Mutating a minibinder against UPF0102 protein CQA43_01685

The target was UPF0102 protein CQA43_01685, from Helicobacter.

Target sequence: MIKNSPNTTQKGKEAESFACEFLGKQGFAILERNFHTRFGELDIIAKKNGILHFVEVKSGVGFEPVYNLTPAKLKKLTKTLNIYLNQQSIQVPYCLSALILSKQTASDNFCVRWLENLTMF

Starting minibinder sequence: VKINAEPGPGYRLTQKVYLPPSDKSDREVADQAFRLLGIDSPGEQARYILQIRYDPEYPNIAVYRRIN

Structure prediction before any mutation:
Amino acid sequence: MIKNSPNTTQKGKEAESFACEFLGKQGFAILERNFHTRFGELDIIAKKNGILHFVEVKSGVGFEPVYNLTPAKLKKLTKTLNIYLNQQSIQVPYCLSALILSKQTASDNFCVRWLENLTMF
Amino acid sequence: VKINAEPGPGYRLTQKVYLPPSDKSDREVADQAFRLLGIDSPGEQARYILQIRYDPEYPNIAVYRRIN
């Protein structure tokens, strides 16, 4: 199967940049991007109204991304976010959230699905 | 589907949808939202309340689903 690898890479960067701008316009402070551990990664870590959001970003051009929070995915995300919380000595409320971005063509504007409080800890 | 109805305690907010600006009617906005959500069945759509808020930049839809 042949994919437009450069376009896919650019779409990922475009989607992440849009997500950060969108969250900023919604009143979030962006604390971290692309936080990696051996257990997994978190796309965006943001804060609003005293609540920390661990945000996953999914994007698609010409299709609507599917987002499912499986038990296996939740386990990986929980290990990763706990490392972040420990490193920062953070003791505030936090949750997992998802930002699903889609458009029909590369030249279109994104439609946004914001899934907040997927899991409240 | 109920558009702009009050959800009450029997519904929970599942997500918010933000669409690019357009001159679409409430029904057209709801149809677009359901397409993005992959909810094609009228029976399943009947389990939802959509609250549409118009914003100069992006209209947004609060998507409530009946708990049962």

All structures here were computed models of the binder with its target, and all outcomes were predictions drawn from them rather than measurements.

The first mutant, L19Y/E57L, scored below the starting design. Binder L19, on the first strand, had rested against target C111, and binder E57, in a loop, had formed a salt bridge with target K25. Tyrosine added bulk at one site and leucine removed the charge at the other, so either could have been responsible. The mutant could not be placed reliably on the target, and the starting design remained the incumbent, the best design so far and the parent of the next mutant.

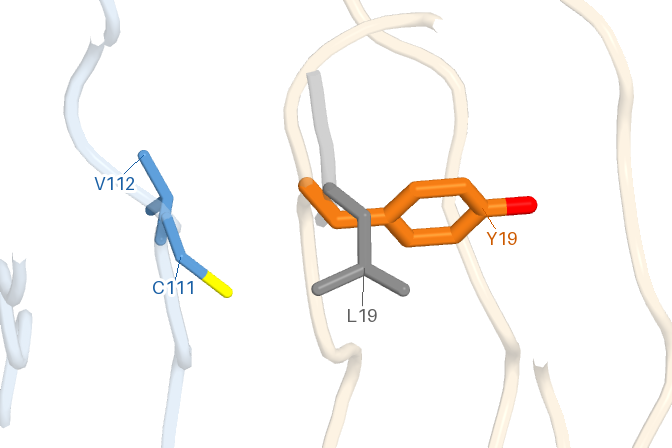
Binder mutation L19Y, with the old side chain in gray, the new one in orange, and target C111 and V112 in blue. Throughout, dashed lines are the polar contacts of just the one model drawn; the description keeps to bonds found in a majority of the models.

Q15Y/P20V was predicted to bind more weakly than the incumbent. Binder Q15 had hydrogen-bonded to target R113 and touched target L115, while binder P20, in the loop after the first strand, had nestled against target N109, F110 and C111. The new complex was too uncertain to read. A tyrosine may have fitted poorly beside the arginine, or the loop may have needed the rigidity of proline.

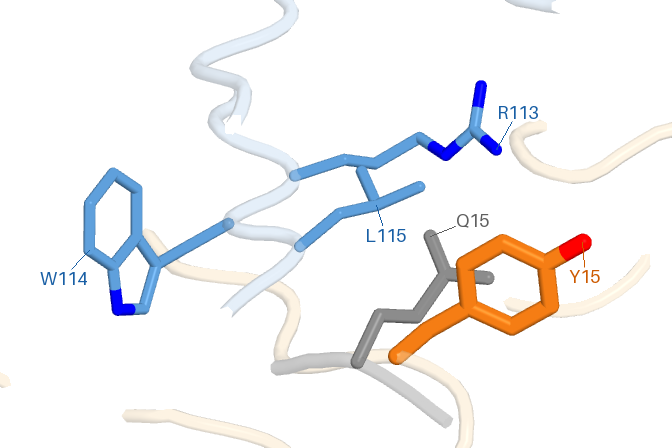
Binder Q15Y, overlaid on the incumbent's pose, with target R113, W114 and L115.

With L13E/Q15E/G38R, predicted binding was improved, and this mutant became the incumbent. Binder E15 turned the hydrogen bond with target R113 into a salt bridge and kept the contact with target L115. Glutamate has nearly the shape of glutamine, so it could add a complementary charge without losing reach. In a binder loop, G38 had made no lasting contact, whereas R38 hydrogen-bonded to the backbone of target E64 and lay against target V66. Binder position 13 had no stable contact before or after. The interactions at positions 15 and 38 were both plausible sources of the gain, but the three mutations were not separated.

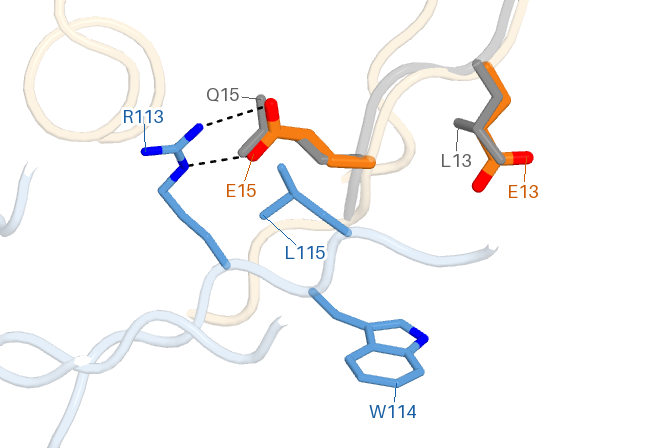
Binder Q15E and L13E, with target R113, W114 and L115.

V17W/L19Y/L37Q scored far below the incumbent. Binder V17 had only grazed target V112 and R113, binder L19 had met target C111, and binder L37, on the helix, had leaned on target R113. No dependable arrangement emerged for the mutant. Two large aromatic rings may have crowded the first strand, and glutamine may have been a poorer partner than leucine for the nonpolar stem of the arginine.

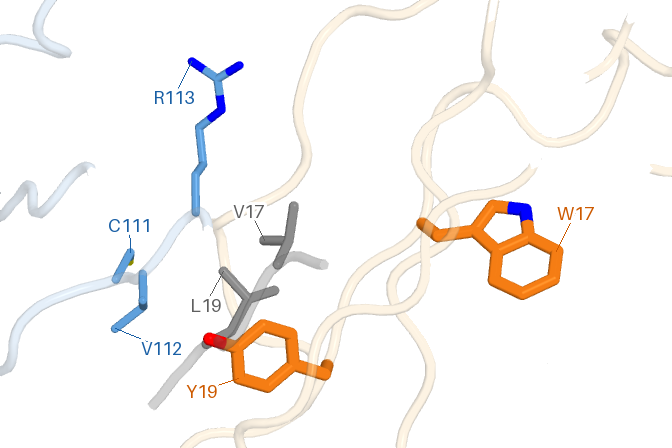
Binder L19Y and V17W, superposed on the incumbent's pose, with target C111, V112 and R113.

E15Y/L36D/R38H was far inferior by the score, and its position on the target was unresolved. Tyrosine removed the charge with which binder E15 had paired with target R113. Histidine lacked the reach of binder R38, which had extended to target V66 and the backbone of E64. Binder L36 had contacted target E64 and C111, so an aspartate there would probably have brought two negative charges together. Any of these could have contributed.

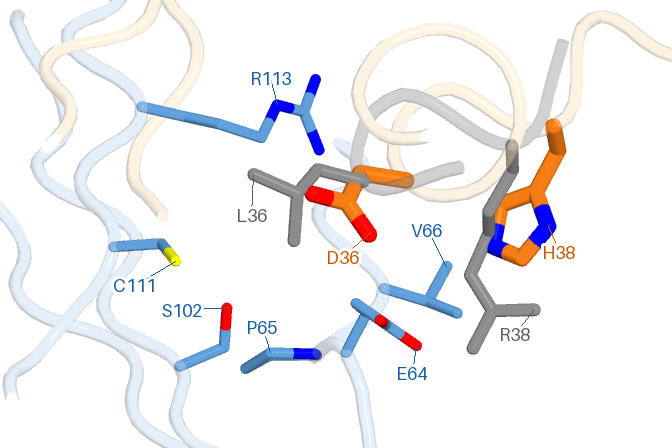
Binder L36D and R38H, set on the incumbent's pose, with target E64, P65, V66, S102, C111 and R113.

For K16R/Y18W/L37Q, predicted binding was greatly reduced. Binder K16 and Y18 had made backbone-to-backbone hydrogen bonds with target W114 and V112, respectively, as neighboring strands do in a sheet. The Y18 side chain had also sat against target F22, Q26 and V112. The model gave no trustworthy new contacts. A larger ring might have disturbed the strand pairing, although the mutant also replaced binder L37, the partner of target R113.

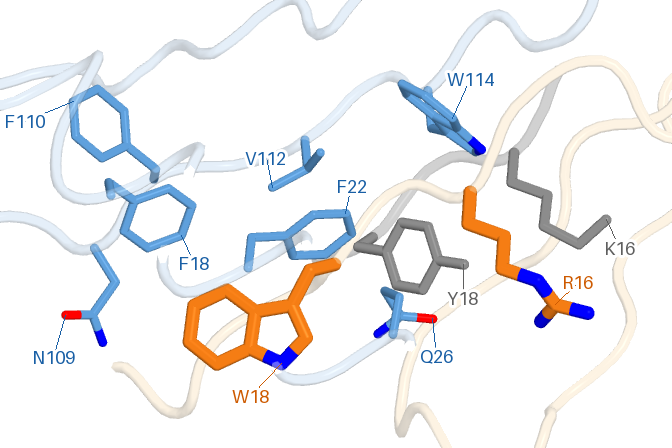
Binder Y18W and K16R, overlaid on the incumbent's pose, with target residues including F22, Q26, V112 and W114.

K16T was predicted to bind far more weakly, and no clear binding mode was found. Here the loss belonged to one mutation, yet the contacts did not explain it. Binder K16 had bonded to target W114 through its backbone, which threonine could also offer, and threonine is generally comfortable in strands. Perhaps the length or charge of lysine mattered as well.

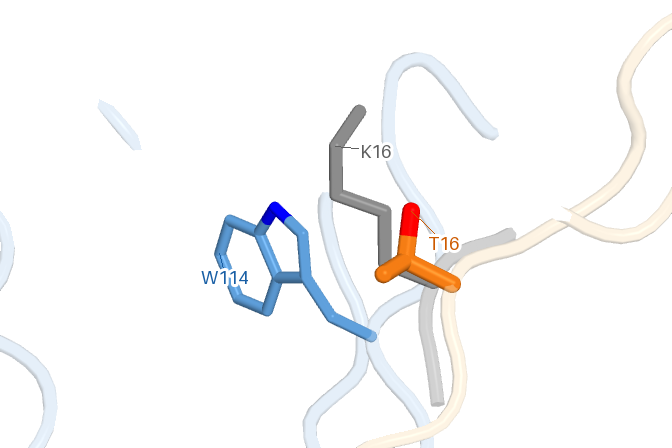
Binder K16T beside target W114.

E15D scored far below the incumbent. Binder E15 had combined a salt bridge to target R113 with a contact on target L115, and the mutant had no reliable placement. Aspartate kept the charge but was one methylene shorter, so negative charge alone was not enough. The position probably needed the reach of glutamate, and the lower strand propensity of aspartate may have added to the cost.

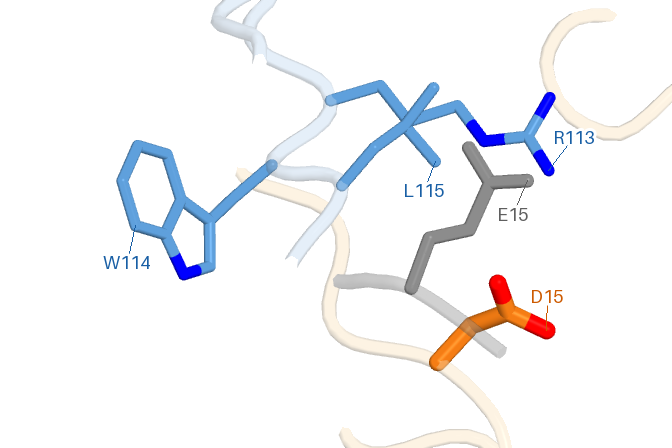
Binder E15D, with target R113, W114 and L115.

A62D was superior by the score and was carried forward. Binder position 62, on the third strand, made no persistent target contact as either alanine or aspartate. The changes appeared elsewhere: binder K16 now lay against target W114 in addition to bonding with its backbone, while binder Y58 lost a hydrogen bond to the backbone of target F110. The benefit was presumably indirect, perhaps a small shift in how the binder sat, but the contacts did not establish a cause.

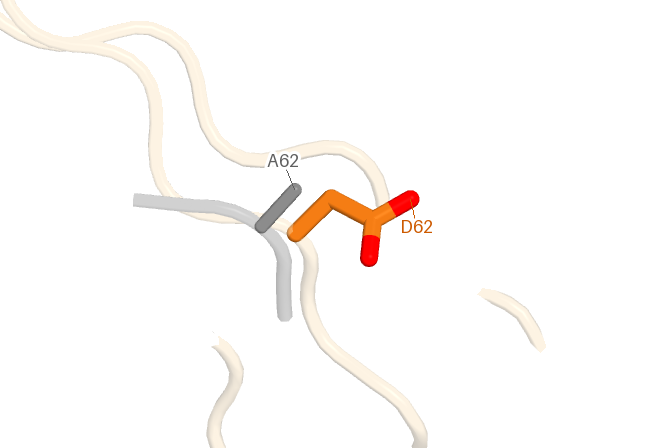
Binder A62D, with no target residue near enough to be drawn.

Predicted binding was sharply reduced by E15I/L19V. Isoleucine could not reproduce the salt bridge between binder E15 and target R113, and valine shortened the side chain with which binder L19 had reached target C111. The new contacts were uncertain. Both replacements favor strands, which suggested that the problem lay in side-chain interactions more than in backbone preference.

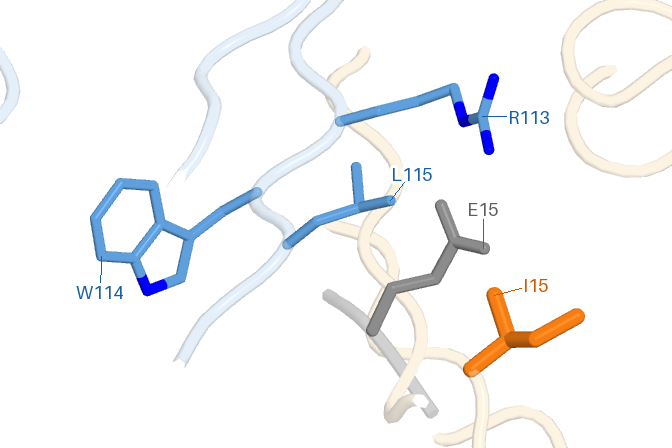
Binder E15I, placed on the incumbent's pose, with target R113, W114 and L115.

Y18H/L36R/Y58W was far inferior to the incumbent by the score and yielded no convincing complex. Histidine offered a smaller, more polar ring where binder Y18 had met target F22, Q26 and V112. Binder L36 lay against target C111 and R113 in this incumbent, so an arginine there risked charge repulsion. Binder Y58 had held no consistent target contact, making the first two mutations the more obvious suspects without clearing the third.

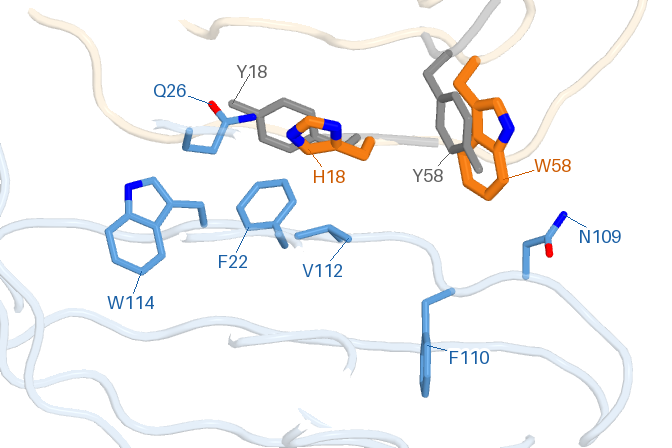
Binder Y18H and Y58W, with target F22, Q26, N109, F110, V112 and W114.

E15L/Q32Y was predicted to bind much more weakly, with no settled position on the target. Leucine at binder position 15 might have suited target L115, but it could not pair with the charge of target R113. Binder Q32, on the helix, had only brushed target C111, and there may have been little room for a ring. The result fitted a need for glutamate at position 15, although it did not isolate it.

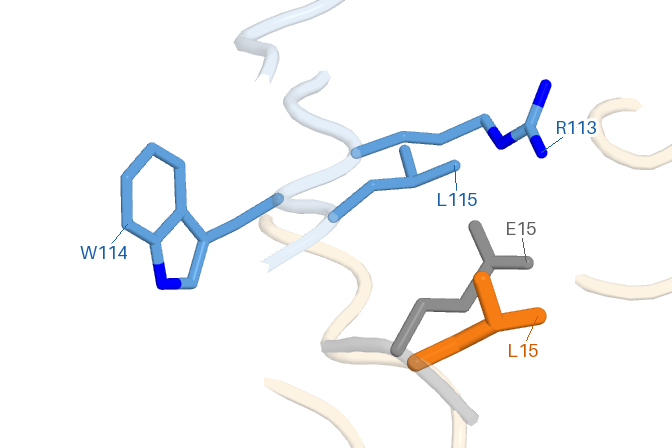
Binder E15L, superposed on the incumbent's pose, with target R113, W114 and L115.

A33L scored below the incumbent and was set aside. Neither side chain at this position on the binder helix engaged the target steadily. Elsewhere, binder E57 regained the salt bridge to target K25 seen in the starting design, but binder R38 lost its hydrogen bond to the backbone of target E64. The larger residue may have shifted the helix and the following loop, trading one interaction for another at a net cost.

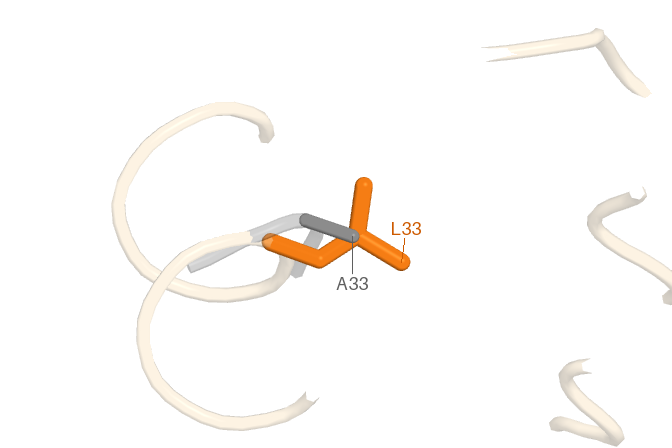
Binder A33L, with no target residue within drawing range.

With K16I/R38L, predicted binding was greatly reduced. Binder K16 had both bonded to and rested on target W114, and binder R38 had donated a hydrogen bond to the backbone of target E64, which a leucine side chain could not do. The mutant's contacts could not be assigned. Isoleucine, like the earlier threonine, put an uncharged, beta-branched residue at position 16, so either mutation offered a reasonable explanation.

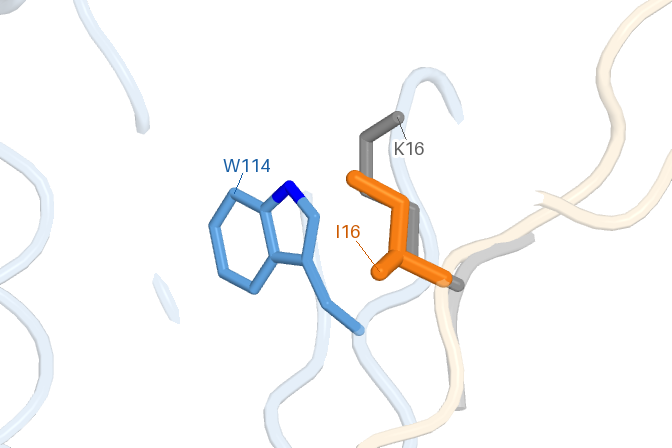
Binder K16I beside target W114.

Q32K/L36Y scored far below the incumbent, and the modeled complex was unreliable. Both mutations lay on one face of the binder helix, where Q32 had lightly touched target C111 and L36 had pressed against target C111 and R113. Tyrosine may have been too bulky for that space, or the added lysine may have been unwelcome in the neighborhood of the target's arginine.

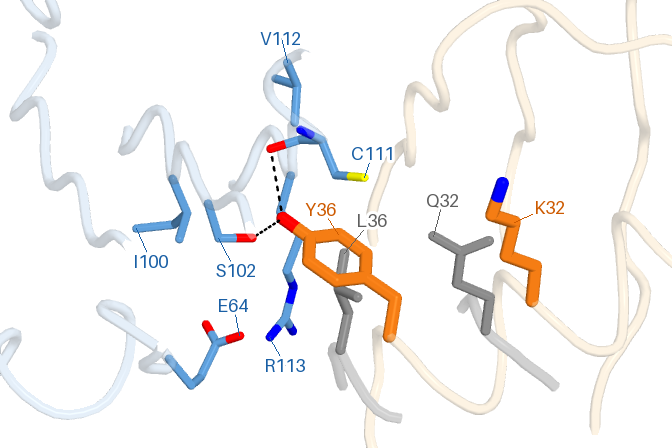
Binder L36Y and Q32K, with target E64, I100, S102, C111, V112 and R113.

A33L/P59I was predicted to bind far more tightly and became the incumbent. Neither position had a lasting target contact before or after mutation. Instead, binder P20 regained contact with target F110, binder E57 formed its salt bridge with target K25, and binder Y58 settled against target F22, while binder L36 lost contact with target C111.

A33L alone had scored below the same parent, so adding P59I made the difference, at least in the presence of L33. Proline restricts the backbone and lacks an amide hydrogen, whereas isoleucine suits a strand. Replacing it in the binder's third strand may therefore have positioned the adjacent Y58 better. P59I was not tried alone, which left open whether L33 helped or was merely tolerated.

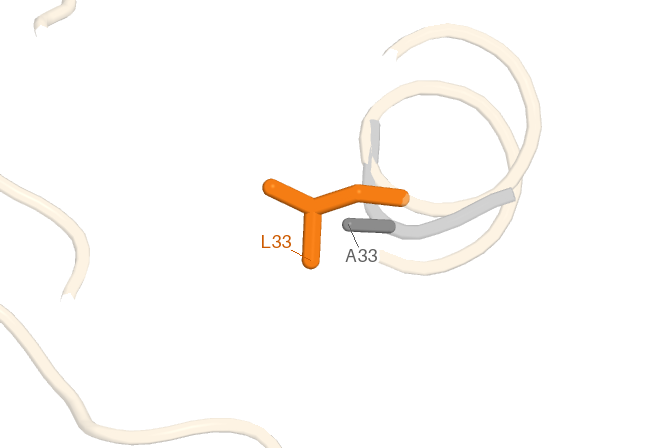
The A33L mutation of binder mutant A33L/P59I, with no target residue close enough to show.

Y18I/P20F was far inferior by the score. Isoleucine removed the aromatic ring that binder Y18 had laid against target F22, Q26 and V112. Phenylalanine replaced the compact binder P20 beside target N109, F110 and C111. With no credible placement to inspect, lost aromatic contact and crowding at the loop both remained possible causes.

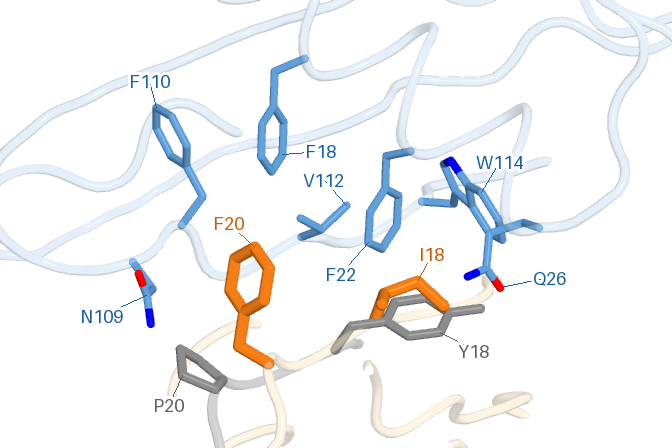
Binder Y18I and P20F, with target F18, F22, Q26, N109, F110, V112 and W114.

Y18R/L36S was predicted to bind far more weakly, and its binding mode was undefined. Arginine brought a flexible, charged side chain to the largely nonpolar site that binder Y18 had occupied by target F22 and V112. Serine removed most of the surface with which binder L36 had met target E64 and R113. Either change could have loosened the fit.

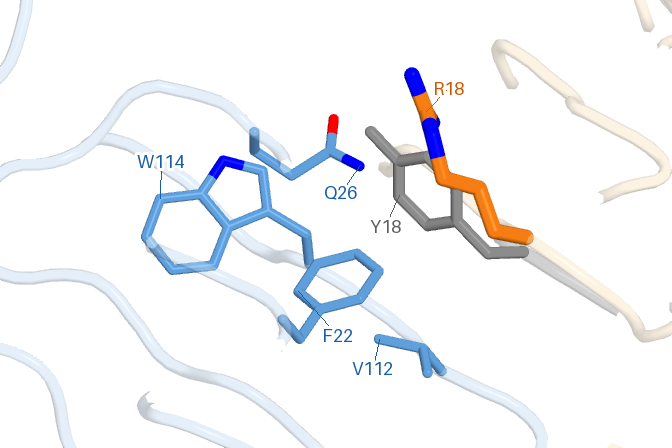
Binder Y18R, overlaid on the incumbent's pose, with target F22, Q26, V112 and W114.

The best design overall was the incumbent produced by A33L/P59I, which carried L13E/Q15E/A33L/G38R/P59I/A62D relative to the start. It scored far above the starting design, and its interface was predicted with confidence.

Final sequence: VKINAEPGPGYRETEKVYLPPSDKSDREVADQLFRLLRIDSPGEQARYILQIRYDPEYINIDVYRRIN

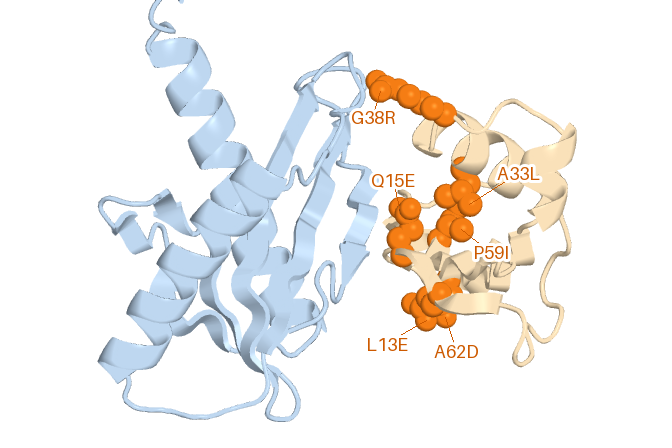
The whole final complex, with the target in pale blue, the binder in pale orange, and side chains that differ from the start as orange spheres.

The predictions favored a binder whose first strand paired with the target's strand, through backbone hydrogen bonds from binder K16 and Y18 to target W114 and V112. Along that strand they favored glutamate at binder position 15, with the charge and length to meet target R113 and L115, and lysine at position 16 against target W114. These two preferences had the support of single mutations. The evidence was less direct for tyrosine at binder position 18 against target F22, Q26 and V112, leucine at 19 against target C111, and proline at 20 against target N109 to C111.

Around the strand, the favored binder placed the aliphatic L36 and L37 against target R113, a long hydrogen-bond donor, R38, at the backbone of target E64, the acidic E57 by target K25, and the aromatic Y58 on target F22. Positions outside the contact surface counted too, with aspartate favored at binder position 62 and isoleucine over proline at 59 alongside L33. The predictions argued against shortening binder E15, putting threonine at 16, or introducing L33 without I59. From combined mutations only, they also argued against removing the charge at binder position 15, replacing Y18 or P20, and exchanging the interface leucines for aromatic, polar or charged residues.